The binder covers a mostly greasy surface on its target, the PadR N-terminal domain-containing transcription regulator from Archaea. One side of that surface is the target's first helix, the other is its last helix and the short tail after it, and two neighboring arginines add positive charge at one edge. PadR-family proteins are DNA-binding regulators of transcription. The structures and the binding changes on this page all come from a prediction model, and none has been measured at the bench.

Target sequence: MRGLLSFLILFLLSKRELNGDELACELERRRGVKPNPGTIYPALKELLRRGHVVFTAKGKQKVYRLTPSGLKSLKTAVALFKKTFSDVFACE

Starting binder sequence: SPEERREVAAFRRRLRREGAEAVARALLRELTREEYRRALRRILRMPKSRQPDALVRVFIIMRKIRGYSPEEKAEFFRLMRELAQ

Modelled complex:
Amino acid sequence: MRGLLSFLILFLLSKRELNGDELACELERRRGVKPNPGTIYPALKELLRRGHVVFTAKGKQKVYRLTPSGLKSLKTAVALFKKTFSDVFACE
Amino acid sequence: SPEERREVAAFRRRLRREGAEAVARALLRELTREEYRRALRRILRMPKSRQPDALVRVFIIMRKIRGYSPEEKAEFFRLMRELAQ
Repeated sequence: MRGLLSFLILFLLSKRELNGDELACELERRRGVKPNPGTIYPALKELLRRGHVVFTAKGKQKVYRLTPSGLKSLKTAVALFKKTFSDVFACE
Repeated sequence: SPEERREVAAFRRRLRREGAEAVARALLRELTREEYRRALRRILRMPKSRQPDALVRVFIIMRKIRGYSPEEKAEFFRLMRELAQ
């Protein structure tokens, strides 16, 4: 997984499908600042290109969701992180 | 990546040459970010047989985020703690 933003997008989409506005709101909630379109859409474009994310048009909105490949990528990263963090980083 | 594999191999060679405990203490003297320092202190409390692999795992994380700003590194660790529960 290349960048922190791309990973966070995969994580948020693992919880539910989100359109672009909802994704920006979730990112703002976590980061305390509204994401710049010049930041979020390149990350989404890369995830689309890699086949980790797809979208469906619903009216004027694109609704993003994980593909099976995106979910697998997220789960692999989480498993590696838990293995790394459980005995080294995770405890106080 | 081929570059990451080369860097990890070099770090493992350092661990064999210098010993895991000595490398951990050297890193603890060099590094300022508390997440790394806390991890190194935890590794020093591990049985010696576990220290080399634990140090390699810390090295991989340090390498992965070396280009992040201090704020991005803080966000990374917050997210990783959340995912580890």

The binder is a small helical protein of 85 residues. Its fifth helix runs along the target's first helix and also reaches the last one, while its third and fourth helices cover the last helix around Val88. Each change below is made on the parent, meaning the best design so far.

If we introduce leucine 79 to isoleucine, what we will see is looser predicted binding, so the parent stays as it is. Leu79 sits on the binder's fifth helix and packs against target Phe7 and Leu8. The model settles on no reliable placement for the variant, so its new contacts can't be read. Isoleucine is just as greasy and about the same size, so the likely issue is shape: its branch sits closer to the backbone and may fill this spot less well.

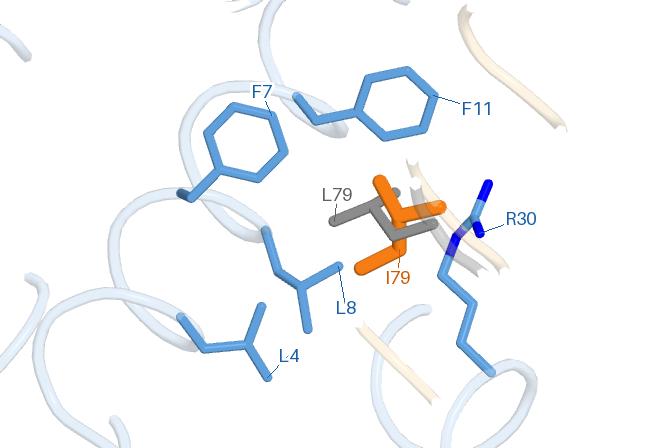
Close-up of leucine 79 to isoleucine, with the old side chain in gray, the new one in orange and target residues Leu4, Phe7, Leu8, Phe11 and Arg30 in blue. Dashes in these pictures mark polar contacts in a single prediction; a bond that most other predictions lack is treated as absent in the text.

As far as binding the target goes, tyrosine 36 to alanine is predicted to be beneficial, and this variant becomes the parent. Residue 36 is on the third helix and has no steady contact with the target either before or after. The differences lie elsewhere: binder Arg57 and Ile61 now pack on target Leu80, and binder Arg81 forms a salt bridge with target Glu92, while binder Phe77 lets go of target Phe89. Perhaps the smaller side chain lets the binder settle a little differently, but the contacts don't prove it.

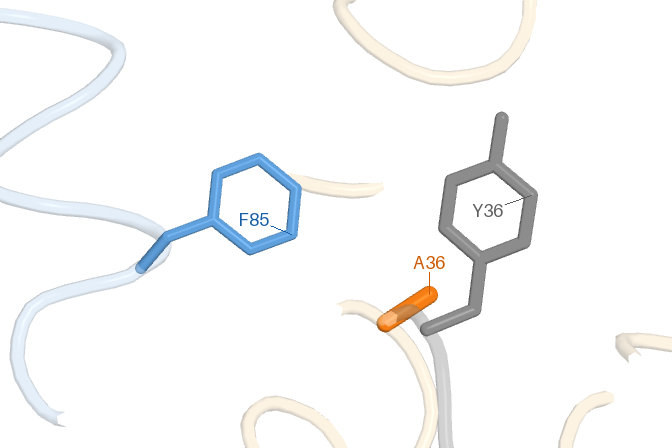
Close-up of tyrosine 36 to alanine, with target residue Phe85.

If glutamate 75 to serine and arginine 81 to phenylalanine are engineered into this binder together, the target is predicted to find it a much looser partner, and the parent is kept. Both residues are on the fifth helix. In the parent, Glu75 packs on target Leu4 and Arg31 and forms a salt bridge with Arg31, while Arg81 packs on target Phe89 and pairs with Glu92. Neither replacement can carry a charge to keep those pairings, which probably hurts. The variant has no dependable pose, and the pair can't be split into separate effects.

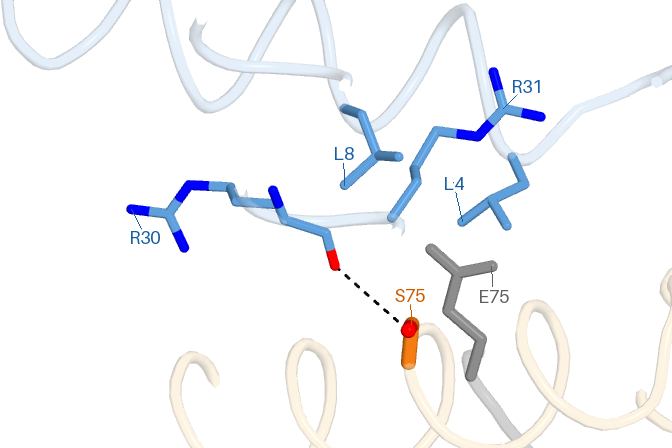
Close-up of glutamate 75 to serine, with target residues Leu4, Leu8, Arg30 and Arg31.

Bottom line on glutamate 75 to tryptophan: much poorer predicted binding, and the parent is unchanged. This is the same position on its own, with the same starting contacts to target Leu4 and Arg31. Tryptophan offers plenty of greasy surface but no negative charge, so the likely loss is the salt bridge with Arg31. Its bulk may also be hard to fit, though without a trustworthy pose that stays open.

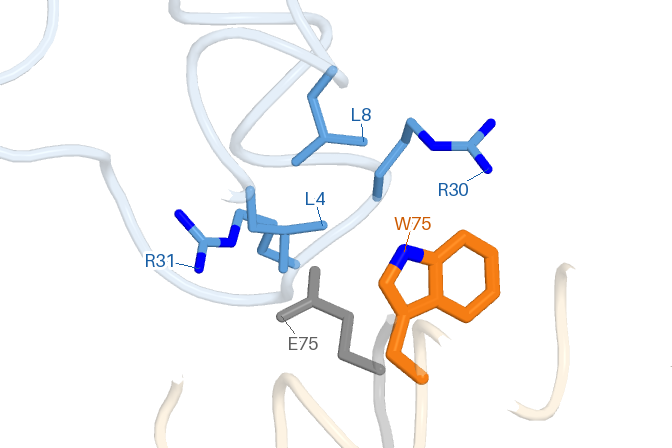
Close-up of glutamate 75 to tryptophan, with target residues Leu4, Leu8, Arg30 and Arg31.

If we introduce phenylalanine 76 to alanine, what we will see is looser predicted binding, and the parent carries on. Phe76, next along the fifth helix, packs on target Leu4 and Phe81, and so touches both the first and last helices of the target. Alanine is far smaller and probably leaves much of that greasy contact unfilled. The model doesn't place the variant well enough to show what remains.

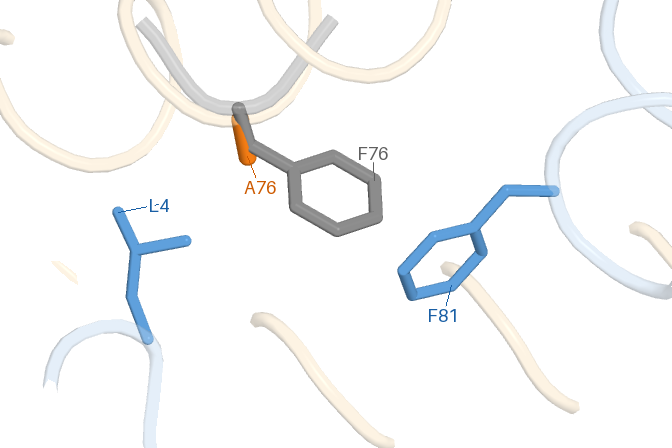
Close-up of phenylalanine 76 to alanine, with target residues Leu4 and Phe81.

As far as binding the target goes, glutamate 72 to arginine is predicted to be detrimental, so it is not kept. Glu72 is near the start of the fifth helix and only grazes target Leu4. Little direct contact is at stake, but target Arg31 is in the neighborhood, and swapping a negative charge for a positive one probably makes that area less welcoming. No firm pose is available to check this.

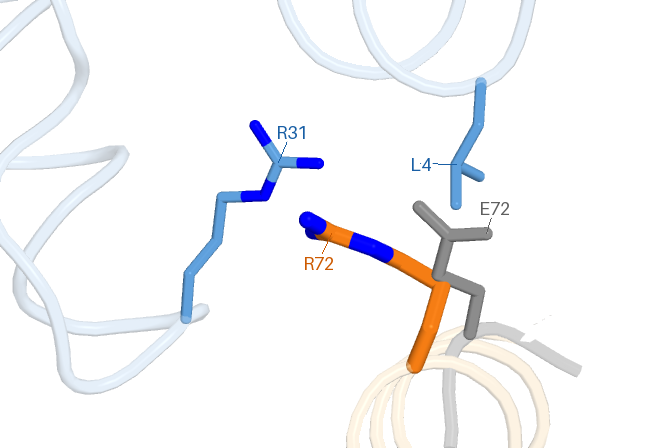
Close-up of glutamate 72 to arginine, with target residues Leu4 and Arg31.

If arginine 42 to phenylalanine and phenylalanine 76 to valine are engineered into this binder, the target is predicted to find it a far looser partner, and the parent remains. Arg42, on the third helix, lies lightly against target Ser86 and Asp87, while Phe76 packs on target Leu4 and Phe81. One change removes a positive charge near an aspartate, and the other trims a large aromatic ring to a small side chain. Either could plausibly hurt, but they come together and the variant's pose is unreliable, so neither can be blamed alone.

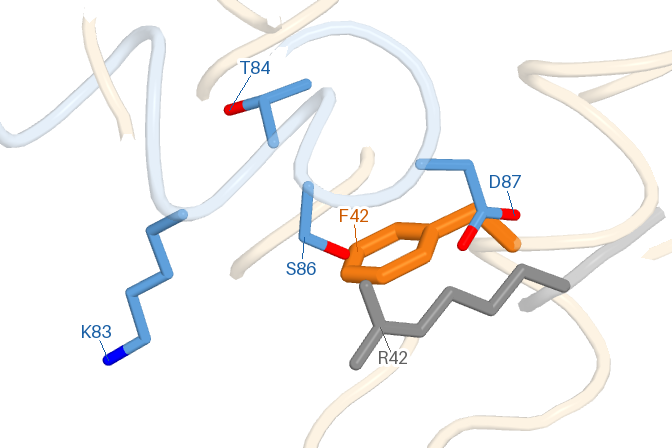
Close-up of arginine 42 to phenylalanine, with target residues Lys83, Thr84, Ser86 and Asp87.

Bottom line on glutamate 75 to histidine: much poorer predicted binding, with no change of parent. The salt bridge to target Arg31 is again what the old side chain provides. Histidine is polar but carries no negative charge, so it can't replace that pairing, which is the likeliest reason for the drop. The variant's own contacts are unresolved.

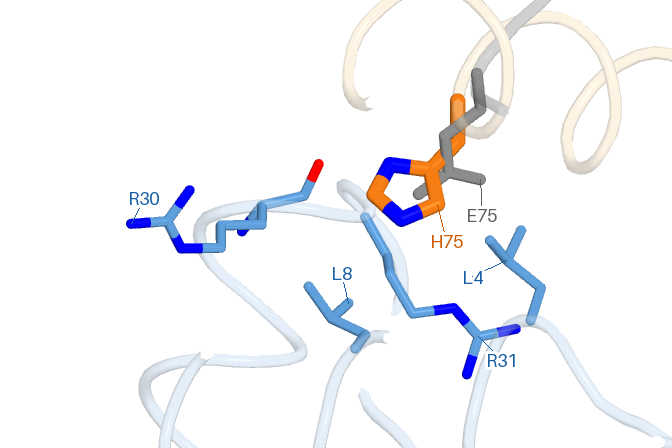
Close-up of glutamate 75 to histidine, with target residues Leu4, Leu8, Arg30 and Arg31.

If we introduce glutamate 82 to methionine, what we will see is much looser predicted binding, and the parent holds. Glu82 is further along the fifth helix and forms a salt bridge with target Arg30. Methionine is similar in length but uncharged, so losing the partner for Arg30 probably outweighs any greasy contact gained. The model gives no clear placement for the new side chain.

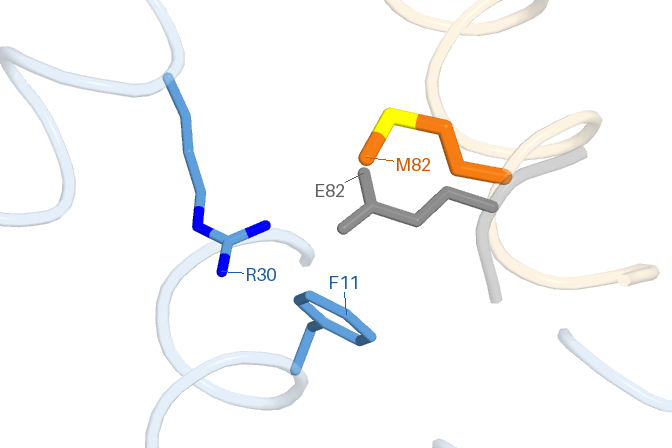
Close-up of glutamate 82 to methionine, with target residues Phe11 and Arg30.

As far as binding the target goes, lysine 64 to phenylalanine with alanine 74 to glutamate is predicted to be beneficial, and the pair is carried into the new parent. Lys64, on the fourth helix, has no steady target contact, whereas Phe64 packs on target Gly3 and Leu4. Residue 74, on the fifth helix, touches nothing steadily before or after. Nearby, binder Phe76 gives up Leu4, Phe77 trades Phe85 for Phe89 and Met80 leaves Phe7, while Leu83 gains Phe81 and Arg42 gains a salt bridge with Glu92. The new greasy contact at 64 is a reasonable explanation, but the two changes are not separated.

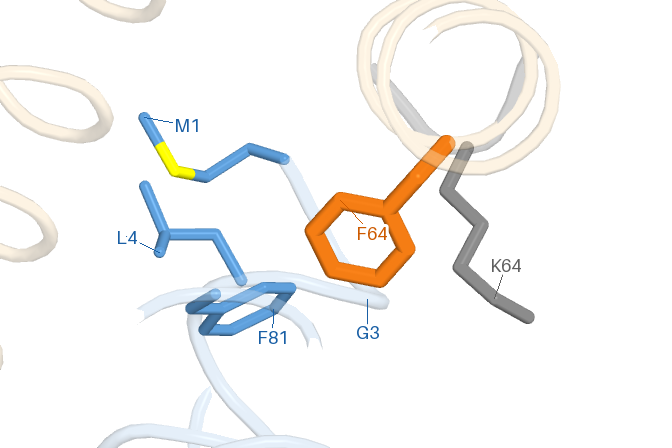
Close-up of lysine 64 to phenylalanine, with target residues Met1, Gly3, Leu4 and Phe81.

If alanine 39 to lysine and glutamate 75 to arginine are engineered into this binder, the target is predicted to find it a much looser partner, so the parent is retained. Ala39, on the third helix, packs on target Phe89, and Glu75 pairs with target Arg31. Arginine at 75 would put like charge beside Arg31, and lysine at 39 brings a long charged chain to a greasy contact. Both look unfavorable, but their shares can't be told apart, and no solid pose is predicted.

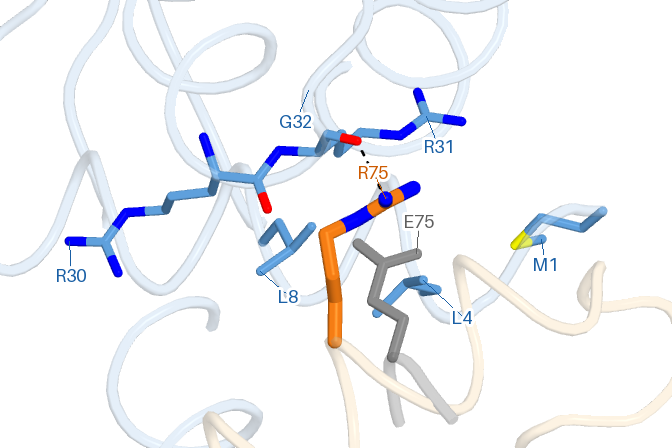
Close-up of glutamate 75 to arginine, with target residues Met1, Leu4, Leu8, Arg30, Arg31 and Gly32.

Bottom line on arginine 5 to glutamate: improved predicted binding, and this variant is the new parent. Residue 5 is on the first helix, away from the target, and makes no steady contact with either side chain. The change reverses a charge, but nothing in the contacts explains the gain.

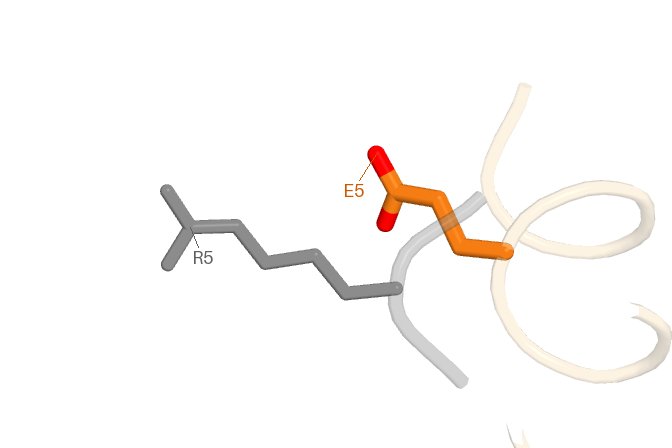
Close-up of arginine 5 to glutamate, where no target residue is near enough to be drawn.

If we introduce aspartate 53 to glutamate and isoleucine 60 to leucine, what we will see is tighter predicted binding, and both changes join the parent. They sit on the fourth helix. Residue 53 has no steady target contact in either form, and residue 60 packs on target Leu80 both before and after. Both swaps are conservative, keeping the charge at 53 and the greasy character at 60. The contacts don't show where the gain comes from or which change matters.

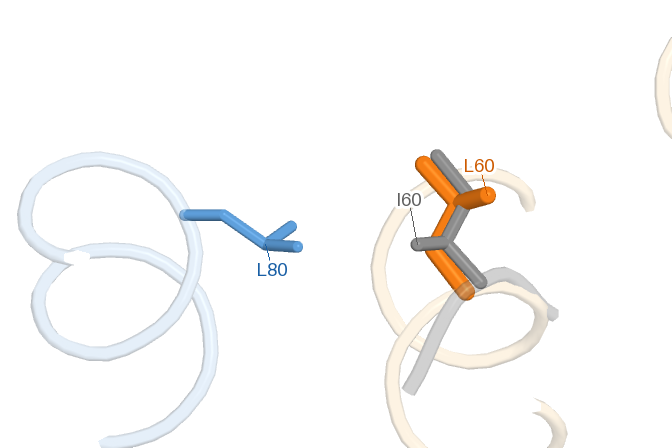
Close-up of isoleucine 60 to leucine, with target residue Leu80.

As far as binding the target goes, arginine 42 to histidine with methionine 80 to leucine is predicted to be strongly detrimental, and the parent stays. In this parent, the Arg42 side chain hydrogen-bonds to the backbone of target Ser86, Asp87 and Ala90 and packs on Val88. His42 keeps only the bond to Asp87's backbone, and packs on Asp87 and Val88. Leu80 holds the same contacts with target Phe81 and Phe85 as Met80 did. Elsewhere, binder Val58 loses Val88 and Phe64 loses Gly3 and Leu4, while Tyr68 gains Gly3. The shorter side chain at 42 may simply reach fewer partners, though the two changes remain tied together.

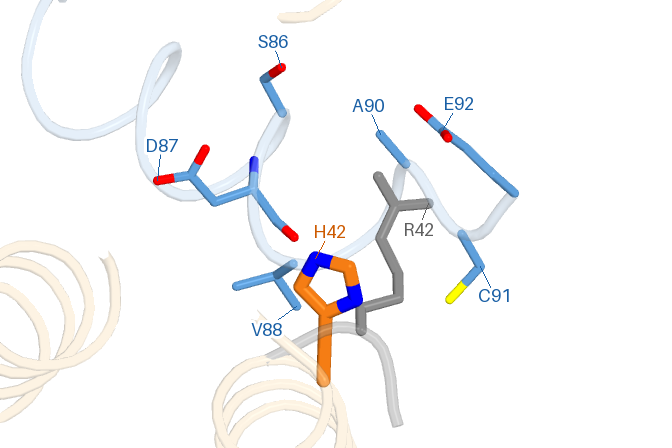
Close-up of arginine 42 to histidine, with target residues Ser86, Asp87, Val88, Ala90, Cys91 and Glu92.

If glutamate 72 to aspartate is engineered into this binder, the target is predicted to find it a much looser partner, and the parent is kept. Glu72 now packs on target Met1. Asp72 loses that contact, packs on Leu4 and forms a salt bridge with Arg31, which looks attractive taken alone. But binder Arg42 loses its hydrogen bonds to the backbone of Ser86 and Ala90, and Met46 leaves Asp87; Tyr68 gains Gly3 and Met80 gains Phe7. The local gain evidently doesn't pay for the whole, and why the far side shifts is unclear.

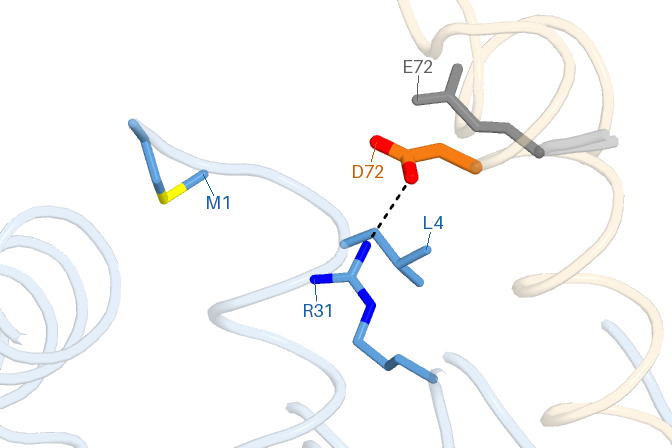
Close-up of glutamate 72 to aspartate, with target residues Met1, Leu4 and Arg31.

Bottom line on glutamine in place of glutamate 72: much poorer predicted binding, and the parent is untouched. Glutamine has nearly the same size but no charge. It loses target Met1 and just brushes Leu4. Binder Ile61 swaps Leu80 for Phe89, Phe64 loses Leu4 and Leu83 loses Phe81, while Ala39 gains Val88 and Arg57 gains Thr84. Losing the negative charge may contribute, but the scattered shifts don't single out a cause.

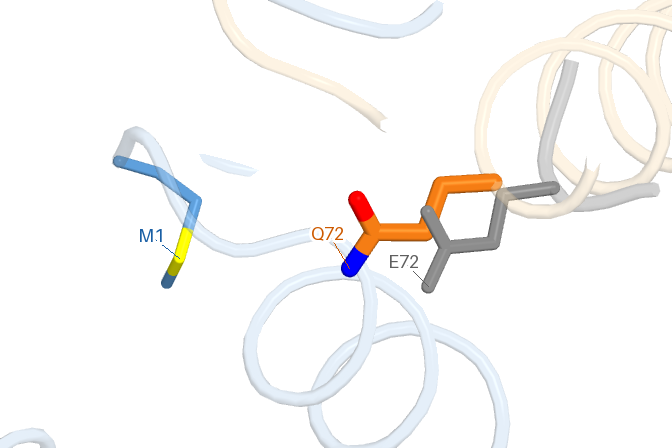
Close-up of glutamate 72 to glutamine, with target residue Met1.

If we introduce phenylalanine 64 to tyrosine, what we will see is much looser predicted binding, so the parent keeps its phenylalanine. Phe64 packs on target Gly3, Leu4 and Phe81. Tyr64 keeps Phe81 and picks up Met1, but loses Gly3 and Leu4. Binder Leu83 also loses Phe81, while Phe76 gains Leu4 and Tyr68 gains Gly3. Tyrosine differs only by a polar hydroxyl, which is probably unwelcome in so greasy a pocket.

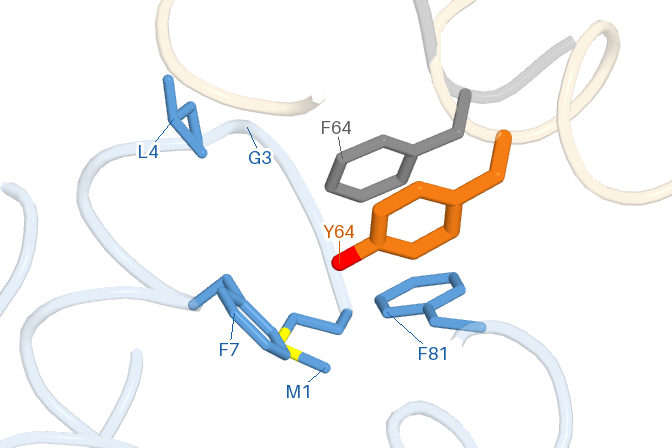
Close-up of phenylalanine 64 to tyrosine, with target residues Met1, Gly3, Leu4, Phe7 and Phe81.

As far as binding the target goes, leucine 79 to lysine with glutamate 82 to arginine is predicted to be strongly detrimental, and the parent stands. Leu79 packs on target Phe7 and Leu8, and Glu82 pairs with target Arg30. The variant would put a charge against greasy residues and a second positive charge near an arginine, both likely costly. With no credible pose, the damage can't be divided between them.

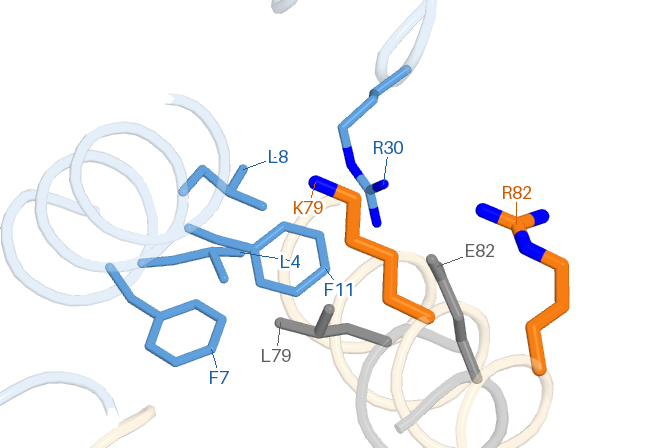
Close-up of leucine 79 to lysine and glutamate 82 to arginine, with target residues Leu4, Phe7, Leu8, Phe11 and Arg30.

The best design overall is therefore the parent set by the changes at 53 and 60. It also carries alanine 36, phenylalanine 64, glutamate 74 and glutamate 5, and its predicted binding is far better than that of the starting binder.

Final binder sequence: SPEEEREVAAFRRRLRREGAEAVARALLRELTREEARRALRRILRMPKSRQPEALVRVFLIMRFIRGYSPEEKEEFFRLMRELAQ

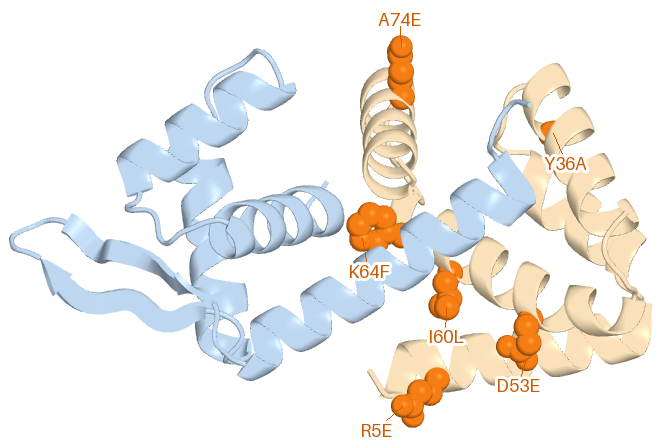
The whole final complex, with the target in pale blue, the binder in pale orange and the side chains that differ from the start as orange spheres.

What this target wants from a binder, as far as the predictions go, is a greasy core with charges matched at its edges. Along the fifth helix, they favor leucine at 79 against target Phe7 and Leu8; even isoleucine does worse. They favor a large aromatic at 76, where alanine falls short, and valine fails too, though only alongside another change. Phenylalanine suits 64, near Gly3, Leu4 and Phe81, and tyrosine does not replace it.

The two target arginines call for negative partners: glutamate at 75 for Arg31 and at 82 for Arg30. No uncharged or positive replacement tried at either position holds up, although some came in pairs. Glutamate is also favored at 72, where even aspartate and glutamine lose ground for reasons the contacts only partly show. At the other end, the predictions favor a long, positive arginine at 42, reaching the backbone around Ser86 to Ala90, though both alternatives there were tested with a second change.

What to avoid is positive charge facing Arg30 and Arg31, polar groups in the greasy core, and trading away an existing contact for one attractive new one. Positions that never touch the target, such as 5 and 36, can still shift the prediction, so they deserve testing, but these results offer no firm rule for them.